A Nanobody on an Acidic, Helical Face of a DjlA N-Terminal Domain

The target is the co-chaperone DjlA N-terminal domain-containing protein from Bacteroidota, possibly one domain of it: MDYQEFFIETGRLFYAVAMADGEVQPSEQSLILDIIRRNLKELESSSDAFGTANAYYTEFEMERLIDFKVEPIEAFNSFVDFATENLSDISPELRLQLLQMAENVAESWNGVEHSEHDLLERLKKTLGVK
The binder is a nanobody, a single antibody domain, and the starting design reads: QVQLVESGGGLVQAGGSLRLSCAVSGRSVSRYSTGWFRQAPGKEREFVAGILAYGSRTYVADSAKGRFTISRDNAKNSVYLQMDSLKPEDTALYYCAAVYALFPDEPDDEGRYQYWGQGTQVTVSS

Predicted structure:
Amino acid sequence: MDYQEFFIETGRLFYAVAMADGEVQPSEQSLILDIIRRNLKELESSSDAFGTANAYYTEFEMERLIDFKVEPIEAFNSFVDFATENLSDISPELRLQLLQMAENVAESWNGVEHSEHDLLERLKKTLGVK
Amino acid sequence: QVQLVESGGGLVQAGGSLRLSCAVSGRSVSRYSTGWFRQAPGKEREFVAGILAYGSRTYVADSAKGRFTISRDNAKNSVYLQMDSLKPEDTALYYCAAVYALFPDEPDDEGRYQYWGQGTQVTVSS
Repeated sequence: MDYQEFFIETGRLFYAVAMADGEVQPSEQSLILDIIRRNLKELESSSDAFGTANAYYTEFEMERLIDFKVEPIEAFNSFVDFATENLSDISPELRLQLLQMAENVAESWNGVEHSEHDLLERLKKTLGVK
Repeated sequence: QVQLVESGGGLVQAGGSLRLSCAVSGRSVSRYSTGWFRQAPGKEREFVAGILAYGSRTYVADSAKGRFTISRDNAKNSVYLQMDSLKPEDTALYYCAAVYALFPDEPDDEGRYQYWGQGTQVTVSS
């Protein structure tokens, strides 16, 4: 598995769950990025193999996705496709971390909204996590 | 491993049209931003057109605007360059290139692209 691609696809995942309801105000974009930066620091600290420079790819991809108003489902499907192709390289621990981070992003931004629930259920199936 | 194979080049008269294809294997083309570059004899390789990993957003070099159109077909896992109103100046070896990211600010920087095809020759006669 290419770790640069993994962090890029993690950005696509987080963007999709944060933007699932579609409309985002300028002040909301800054908040979403702050939530994601906090979660990236947790991911980087959990594994020496990732290194600090790799989290930059996640943030940079998200900023571009926001700027270009990419459809959330297209970004989500990109992550699903990547994860399906590379699932054997994504450890059970890493799968749980990804799910927990996606859930944190969705809850911090959307609260109890239904649209993120469907994406989070698809994520669980993709990663083989309950 | 991503592999890119160009096809559709050939000899065409000025004012004619060609459609170049870039077949992508090993990965879904939808996850990549793709570009076309060309190199004429004695010149540096130059950007022609690019399409982002998402949606249909495209960029076309000034020399090709209004004449060339880039598109992607996810079902065929391919990218196309439709070249209309061809000129002798369009004669070059055309390369398909791909990168795993968005490059909206620097689509013309060949150093941004990770994967390259072998090229297909386009020759436009007067």

Residues are numbered sequentially along each chain, not by an antibody scheme. The binder uses its three variable loops, CDR1, CDR2 and CDR3, against a mostly helical surface of the target. That surface mixes acidic residues (Glu5, Glu9, Glu74, Asp81, Glu85) with greasy ones (Ile8, Leu65, Phe68, Phe82) and two arginines (Arg12, Arg64). In the starting model, the binder's Arg27 and Arg31 in CDR1 pair with the acids, Tyr54 in CDR2 lies over the middle of the site, and Tyr100 in CDR3 covers Glu5, Ile8, Glu9 and Arg12. Structures and outcomes alike are computed: each verdict reports how a structure prediction model sees the interface, and nothing here was measured at the bench. Each candidate is compared with the parent, the best design so far.

The annotation for Pro104Leu, in CDR3, is: predicted to be a better binder. Pro104 rests on the target's Phe68, whereas Leu104 has no steady contact of its own. Instead the whole pose shifts. Tyr54 now reaches Ser78 and hydrogen-bonds to Asp81, and Leu102 settles on Arg12, while Arg31 loses its backbone hydrogen bond to Arg12 and Leu52 leaves Phe68. The benefit seems to come through the new pose, though the contacts do not single out a cause. Pro104Leu joins the parent.

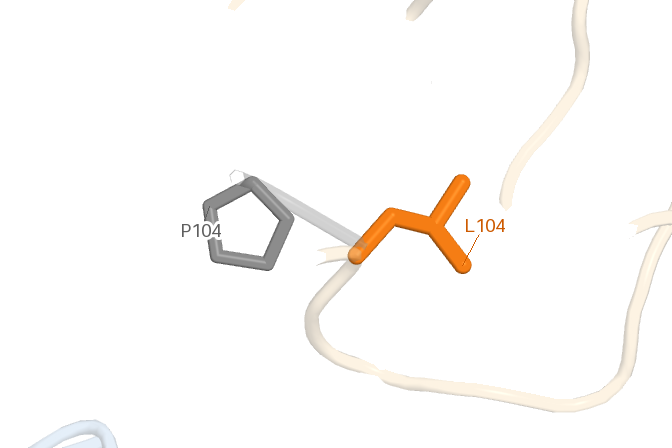
Pro104Leu, with the old side chain in gray, the new one in orange and the target in blue. Each close-up shows one of several predicted models, with close polar atoms joined by dashes; only those that persist from model to model count as bonds in the text.

The predicted binding outcome for Gly26Phe/Gly55Val, with the parent as the point of comparison, is a large loss. Gly26 in CDR1 grazes the target's Glu85, and Phe26 has no steady contact. Gly55 in CDR2 lies lightly against Glu74, as does Val55. Tyr54, next door, loses its hydrogen bond to Asp81. Added bulk where glycine sat may disturb the loops, but the pair cannot show which replacement matters more. The parent is unchanged.

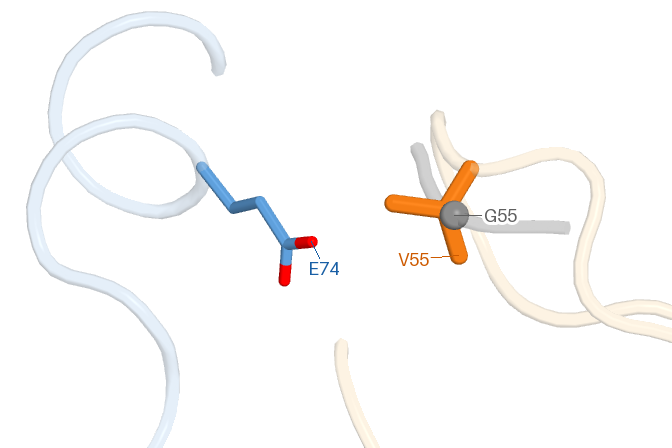
Gly55Val beside the target's Glu74.

Checked in silico, Arg31Phe/Phe103Gly looks like a severe binder downgrade. In the parent, Arg31 in CDR1 lies on Phe82 and forms a salt bridge with Glu85, while Phe103 in CDR3 covers Phe68 and makes a backbone hydrogen bond to Arg64. The model places neither new side chain with confidence. Phenylalanine cannot replace arginine's charge, and glycine has no side chain to cover Phe68, so both may contribute. The parent stands.

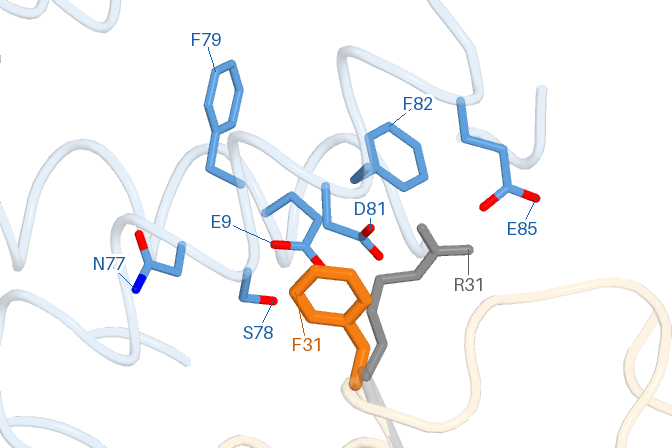
Arg31Phe near the target's Asp81, Phe82 and Glu85.

Tyr100Glu, applied to the parent, is predicted to yield a far looser binder of the target. Tyr100 in CDR3 packs against Glu5, Ile8, Glu9 and Arg12 and hydrogen-bonds to Glu9. Glu100 has no reliable placement. A likely reason is charge: the replacement brings a negative side chain to a spot that already holds two glutamates, and gives up the aromatic ring. This candidate is not carried forward.

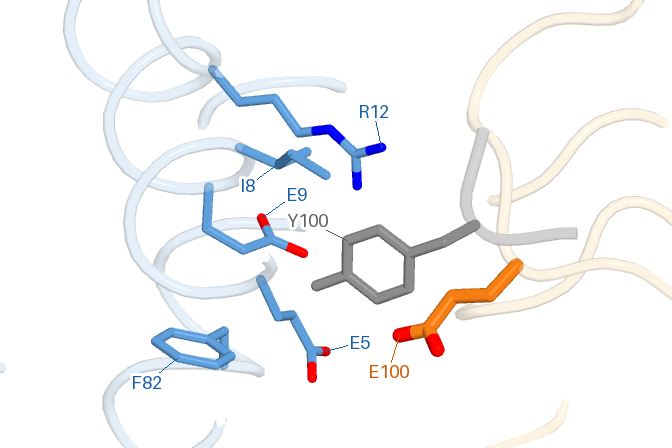
Tyr100Glu among the target's Glu5, Ile8, Glu9 and Arg12.

Computed against the parent, Leu102Val comes out strongly negative for binding. Leu102, in CDR3, fits against the target's Arg12, Leu65 and Ala75. Valine is also greasy but smaller, and the model cannot settle it confidently. The shorter side chain probably fills this spot less well, although so large a drop from so modest a change is more than the contacts explain. Leu102 stays.

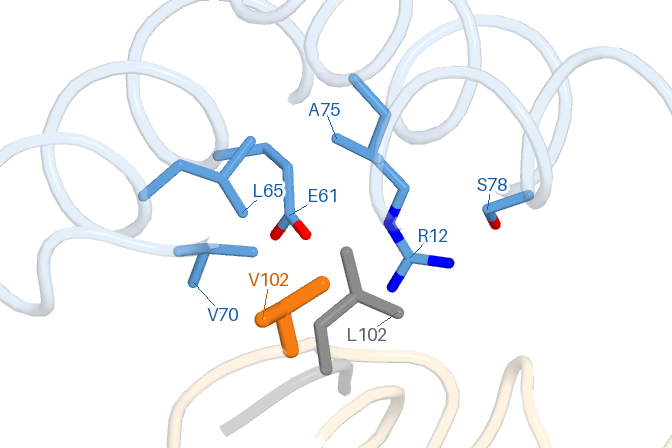
Leu102Val near the target's Arg12, Leu65 and Ala75.

When Ser30Asp is introduced into the parent, predicted binding to the target declines sharply. Ser30, in CDR1, only brushes the target's Asp81. Asp30 puts a second negative charge close to that same residue, and repulsion between like charges is the probable cause. The parent keeps Ser30.

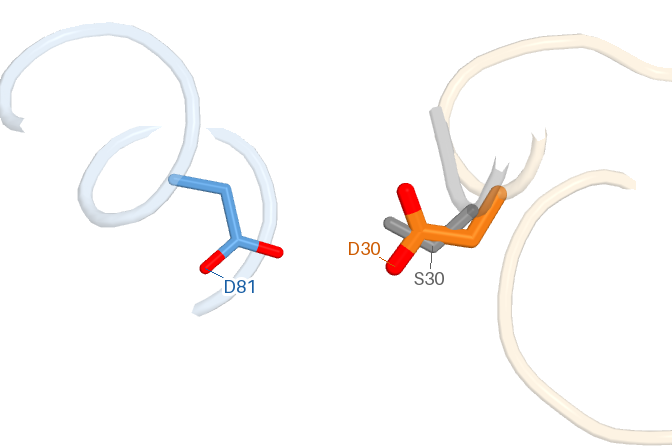
Ser30Asp facing the target's Asp81.

The annotation for Arg31Asn/Leu102Val is: predicted to be a much worse binder. Arg31 brings its contact with Phe82 and its salt bridge with Glu85, and Leu102 its packing on Arg12, Leu65 and Ala75. Neither Asn31 nor Val102 receives a trustworthy position. Asparagine carries no charge to pair with Glu85, but Leu102Val alone already gives a large loss, so the share due to Arg31Asn stays unknown. The parent is retained.

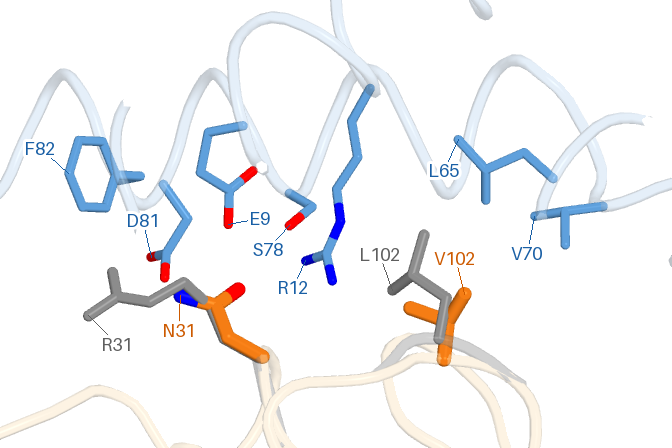
Arg31Asn and Leu102Val, with the target's Arg12, Leu65, Asp81 and Phe82.

The predicted binding outcome for Tyr54Leu, with the parent as the point of comparison, is a wash. Tyr54, in CDR2, packs on Ser78 and hydrogen-bonds to Asp81. Leu54 gives up that hydrogen bond and rests on Val70 and Glu74 instead, while Tyr100 loses its packing on Arg12. New greasy contact may roughly offset the lost polar one. With no gain to bank, the parent keeps Tyr54.

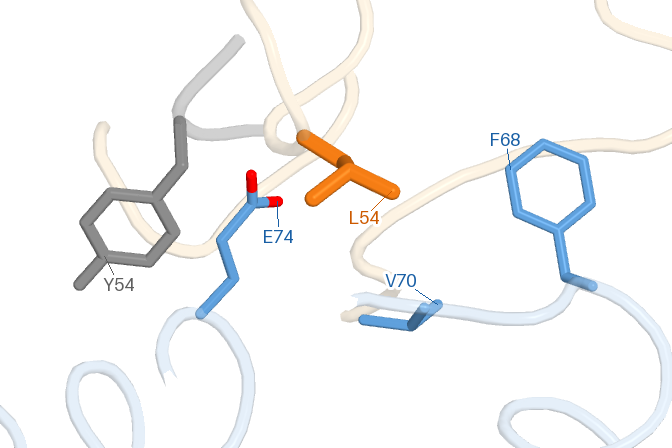
Tyr54Leu by the target's Phe68, Val70 and Glu74.

Checked in silico, Tyr54Phe/Asp105Phe looks like a severe binder downgrade. Phe54 packs widely, on Arg12, Leu65, Val70, Glu74 and Ser78, but without the hydrogen bond to Asp81. Asp105 in CDR3 lies on Phe68, and Phe105 finds no steady contact. The pose moves, and Leu102 and Phe103 lose their packing on Arg12 and Phe68. Since Tyr54Leu also lacks the hydrogen bond yet holds even, that loss alone is a poor explanation. Asp105Phe may be the heavier burden, but it is not tested alone. The parent remains.

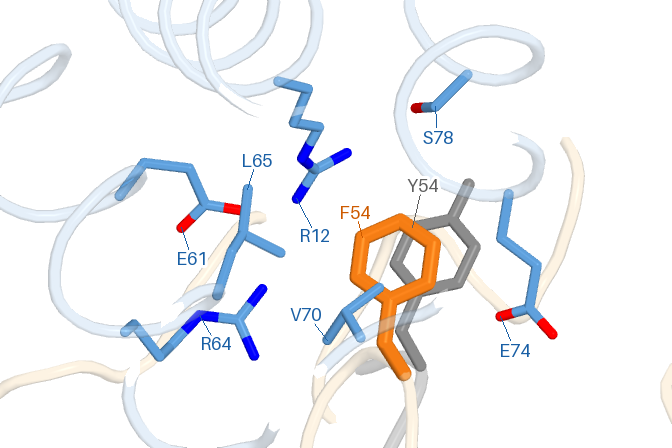
Tyr54Phe over the target's Arg12, Leu65, Val70, Glu74 and Ser78.

Tyr100His/Asp105Glu, applied to the parent, is predicted to yield a far looser binder of the target. Tyr100 supplies its packing on Glu5, Ile8, Glu9 and Arg12 and its hydrogen bond to Glu9, and Asp105 its contact with Phe68. The model is unsure where either new side chain goes. Histidine's smaller ring may cover the patch less fully, but the effect of the longer acid at 105 cannot be separated. Neither replacement is kept.

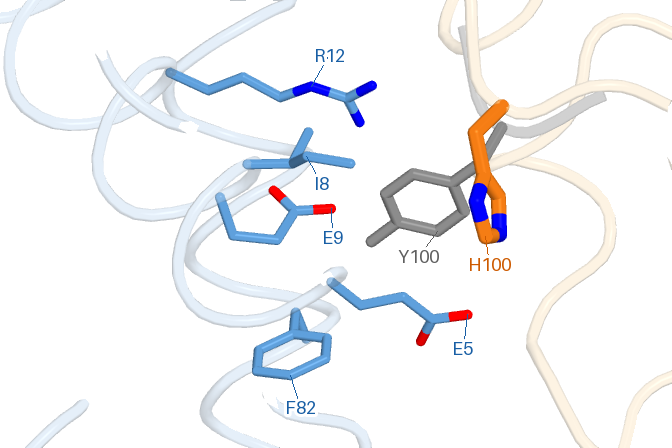
Tyr100His near the target's Glu5, Ile8, Glu9 and Arg12.

Computed against the parent, Gly26Asn/Leu102Gln comes out strongly negative for binding. Gly26 has only slight contact with Glu85, while Leu102 packs on Arg12, Leu65 and Ala75. Both new side chains lack a dependable pose. Glutamine's polar end is probably a poor match for Leu65 and Ala75, though Gly26Asn may add to the harm. The parent is untouched.

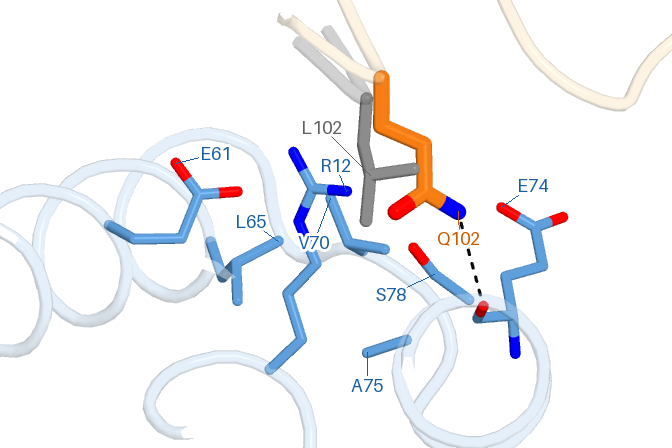
Leu102Gln near the target's Arg12, Leu65 and Ala75.

When Phe103Tyr is introduced into the parent, predicted binding to the target improves. Tyr103, in CDR3, keeps what Phe103 had: the backbone hydrogen bond to Arg64 and the packing on Phe68. Those contacts do not explain the gain. The one chemical difference is a hydroxyl on the same aromatic ring, which may suit the polar residues nearby. Phe103Tyr joins Pro104Leu in the parent.

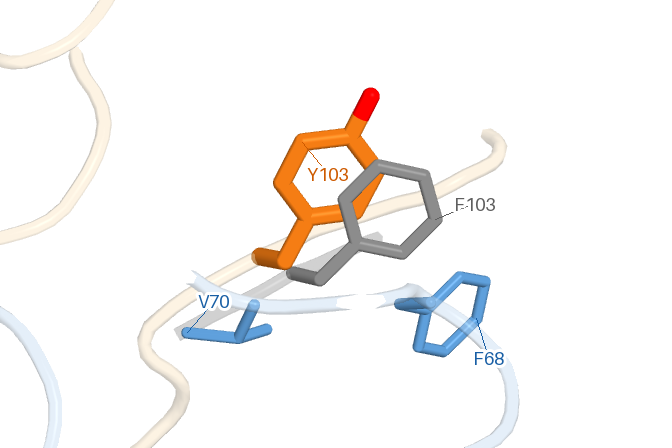
Phe103Tyr against the target's Phe68 and Val70.

The annotation for Ser30Arg/Arg112Asn is: predicted to be a better binder. Arg30 packs on Asp81 and forms salt bridges with Asp81 and Glu85, where Ser30 had only a light touch, and nearby Ser28 gains a hydrogen bond to Glu85. Position 112, in CDR3, has no steady target contact before or after. Opposite charges at position 30 are the likelier source of the gain, but the two replacements are not tested apart. Both enter the parent.

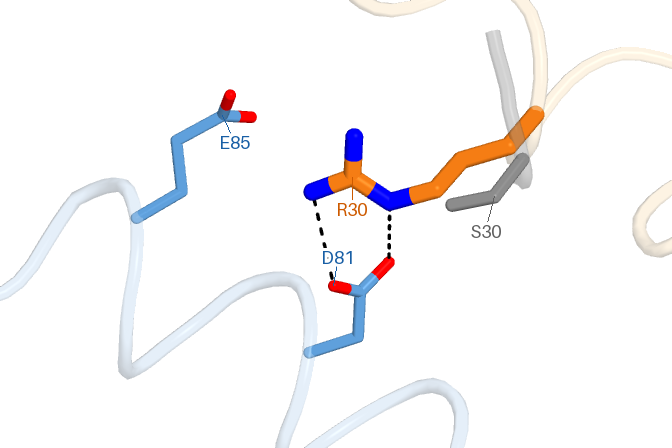
Ser30Arg with the target's Asp81 and Glu85.

The predicted binding outcome for Tyr100Arg/Leu104Phe, with the parent as the point of comparison, is a loss. Arg100 forms salt bridges with Glu5 and Glu9, but it sits close to the target's Arg12 and no longer packs on Ile8. Phe104, like Leu104, has only marginal contact with Phe68. The pose shifts, and Arg27 trades its salt bridges with Asp2 and Glu5 for one with Glu85. Repulsion from Arg12 may cancel some of the new attraction, though Leu104Phe could also contribute. The parent keeps both residues.

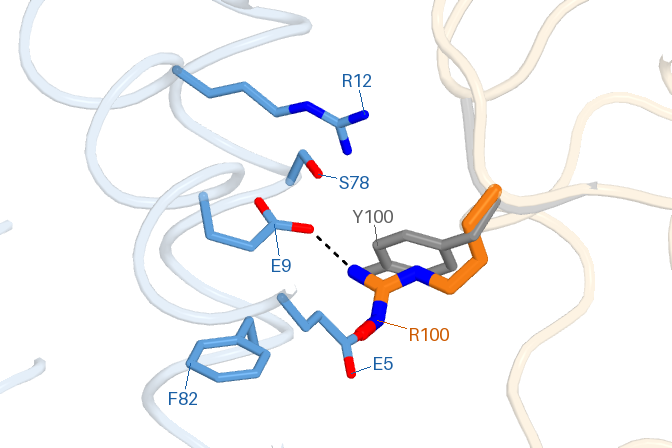
Tyr100Arg between the target's Glu5, Glu9 and Arg12.

Checked in silico, Leu104Gly looks like a severe binder downgrade. Leu104 only skims Arg64 and Phe68, and Gly104 has no steady contact. The pose shifts again: Arg27 loses its salt bridge with Asp2, Arg30 leaves Asp81 for Asn77, and Ser28 swaps its hydrogen bond from Glu85 to Asp81. The lost side chain touched too little to explain so large a drop directly, so its role may be to help hold the pose. Leu104 stays.

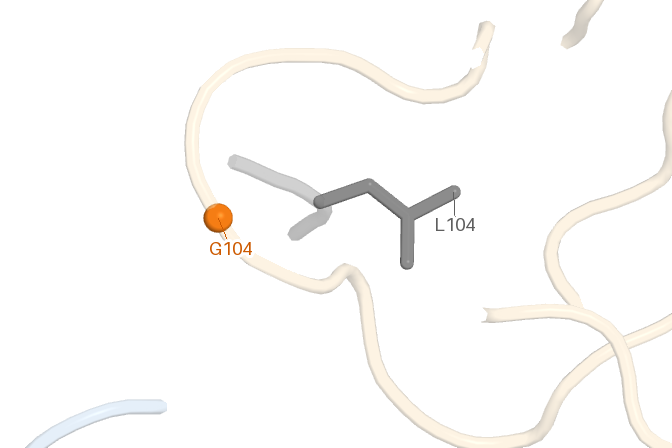
Leu104Gly in CDR3 of the binder.

Ser28Thr, applied to the parent, is predicted to yield a binder of the target equivalent to the parent. Thr28, in CDR1, keeps the hydrogen bond to Glu85 and adds some packing on it. Meanwhile Tyr103 loses its packing on Val70 and its hydrogen bond to Glu74. The small gain and these losses may balance. The parent keeps Ser28.

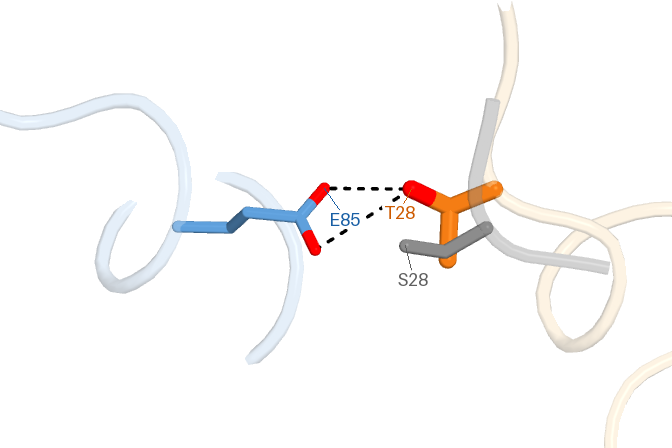
Ser28Thr beside the target's Glu85.

Computed against the parent, Tyr32Asn comes out strongly negative for binding. Tyr32, in CDR1, hydrogen-bonds to Glu5, and Asn32 has no steady contact. Arg31 gains salt bridges with Glu5 and Glu9, but Arg27 loses Asp2, and Arg30 loses its packing on Asp81 and its salt bridge with Glu85. The smaller asparagine probably cannot reach Glu5 as tyrosine does, and the neighboring arginines rearrange. Tyr32 stays.

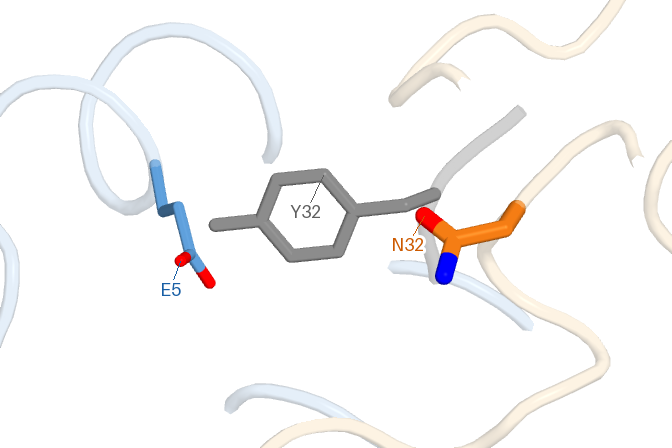
Tyr32Asn near the target's Glu5.

The best design overall is therefore the parent carrying Pro104Leu, Phe103Tyr and Ser30Arg/Arg112Asn, predicted to be far better than the starting design: QVQLVESGGGLVQAGGSLRLSCAVSGRSVRRYSTGWFRQAPGKEREFVAGILAYGSRTYVADSAKGRFTISRDNAKNSVYLQMDSLKPEDTALYYCAAVYALYLDEPDDEGNYQYWGQGTQVTVSS

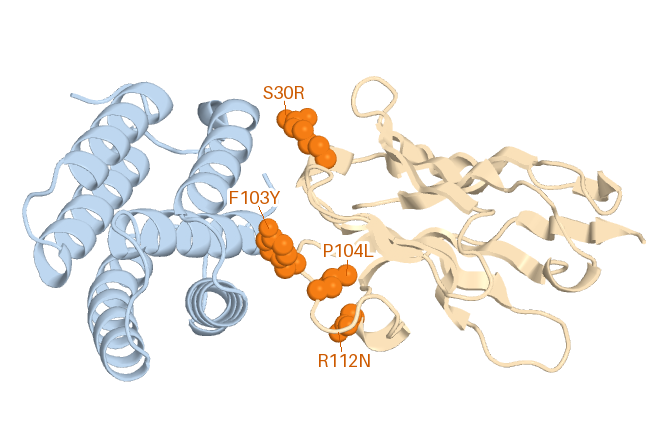
The whole complex, with the target in pale blue, the binder in pale orange and the side chains that differ from the start as orange spheres.

What the predictions favor is a binder that answers this target's acids with positive charge and its greasy patches with well-fitted side chains. In CDR1, Arg27, Arg30 and Arg31 face Asp2, Glu5, Asp81 and Glu85. An acid at position 30 is disfavored, while arginine there looks helpful, with the caveat that it arrived alongside Arg112Asn. Replacements of Arg31 fared badly, but always in company. Tyr32 should stay able to hydrogen-bond to Glu5.

In CDR3, position 100 favors tyrosine, which combines an aromatic ring with a hydrogen bond to Glu9. Glutamate does badly there, and histidine and arginine do no better in their pairs, so charge alone is not enough beside both Glu9 and Arg12. Position 102 wants leucine, not the smaller valine, and probably not polar glutamine. Position 103 favors tyrosine over phenylalanine, over Phe68 and near Glu74. Position 104 prefers leucine to proline or glycine, apparently for its effect on the pose more than for direct contact. Asp105 is best left alone until its replacements are tested singly. Position 54, in CDR2, is more forgiving, since tyrosine and leucine come out even. The glycines at 26 and 55 are risky places to add side chains, though neither was tested alone.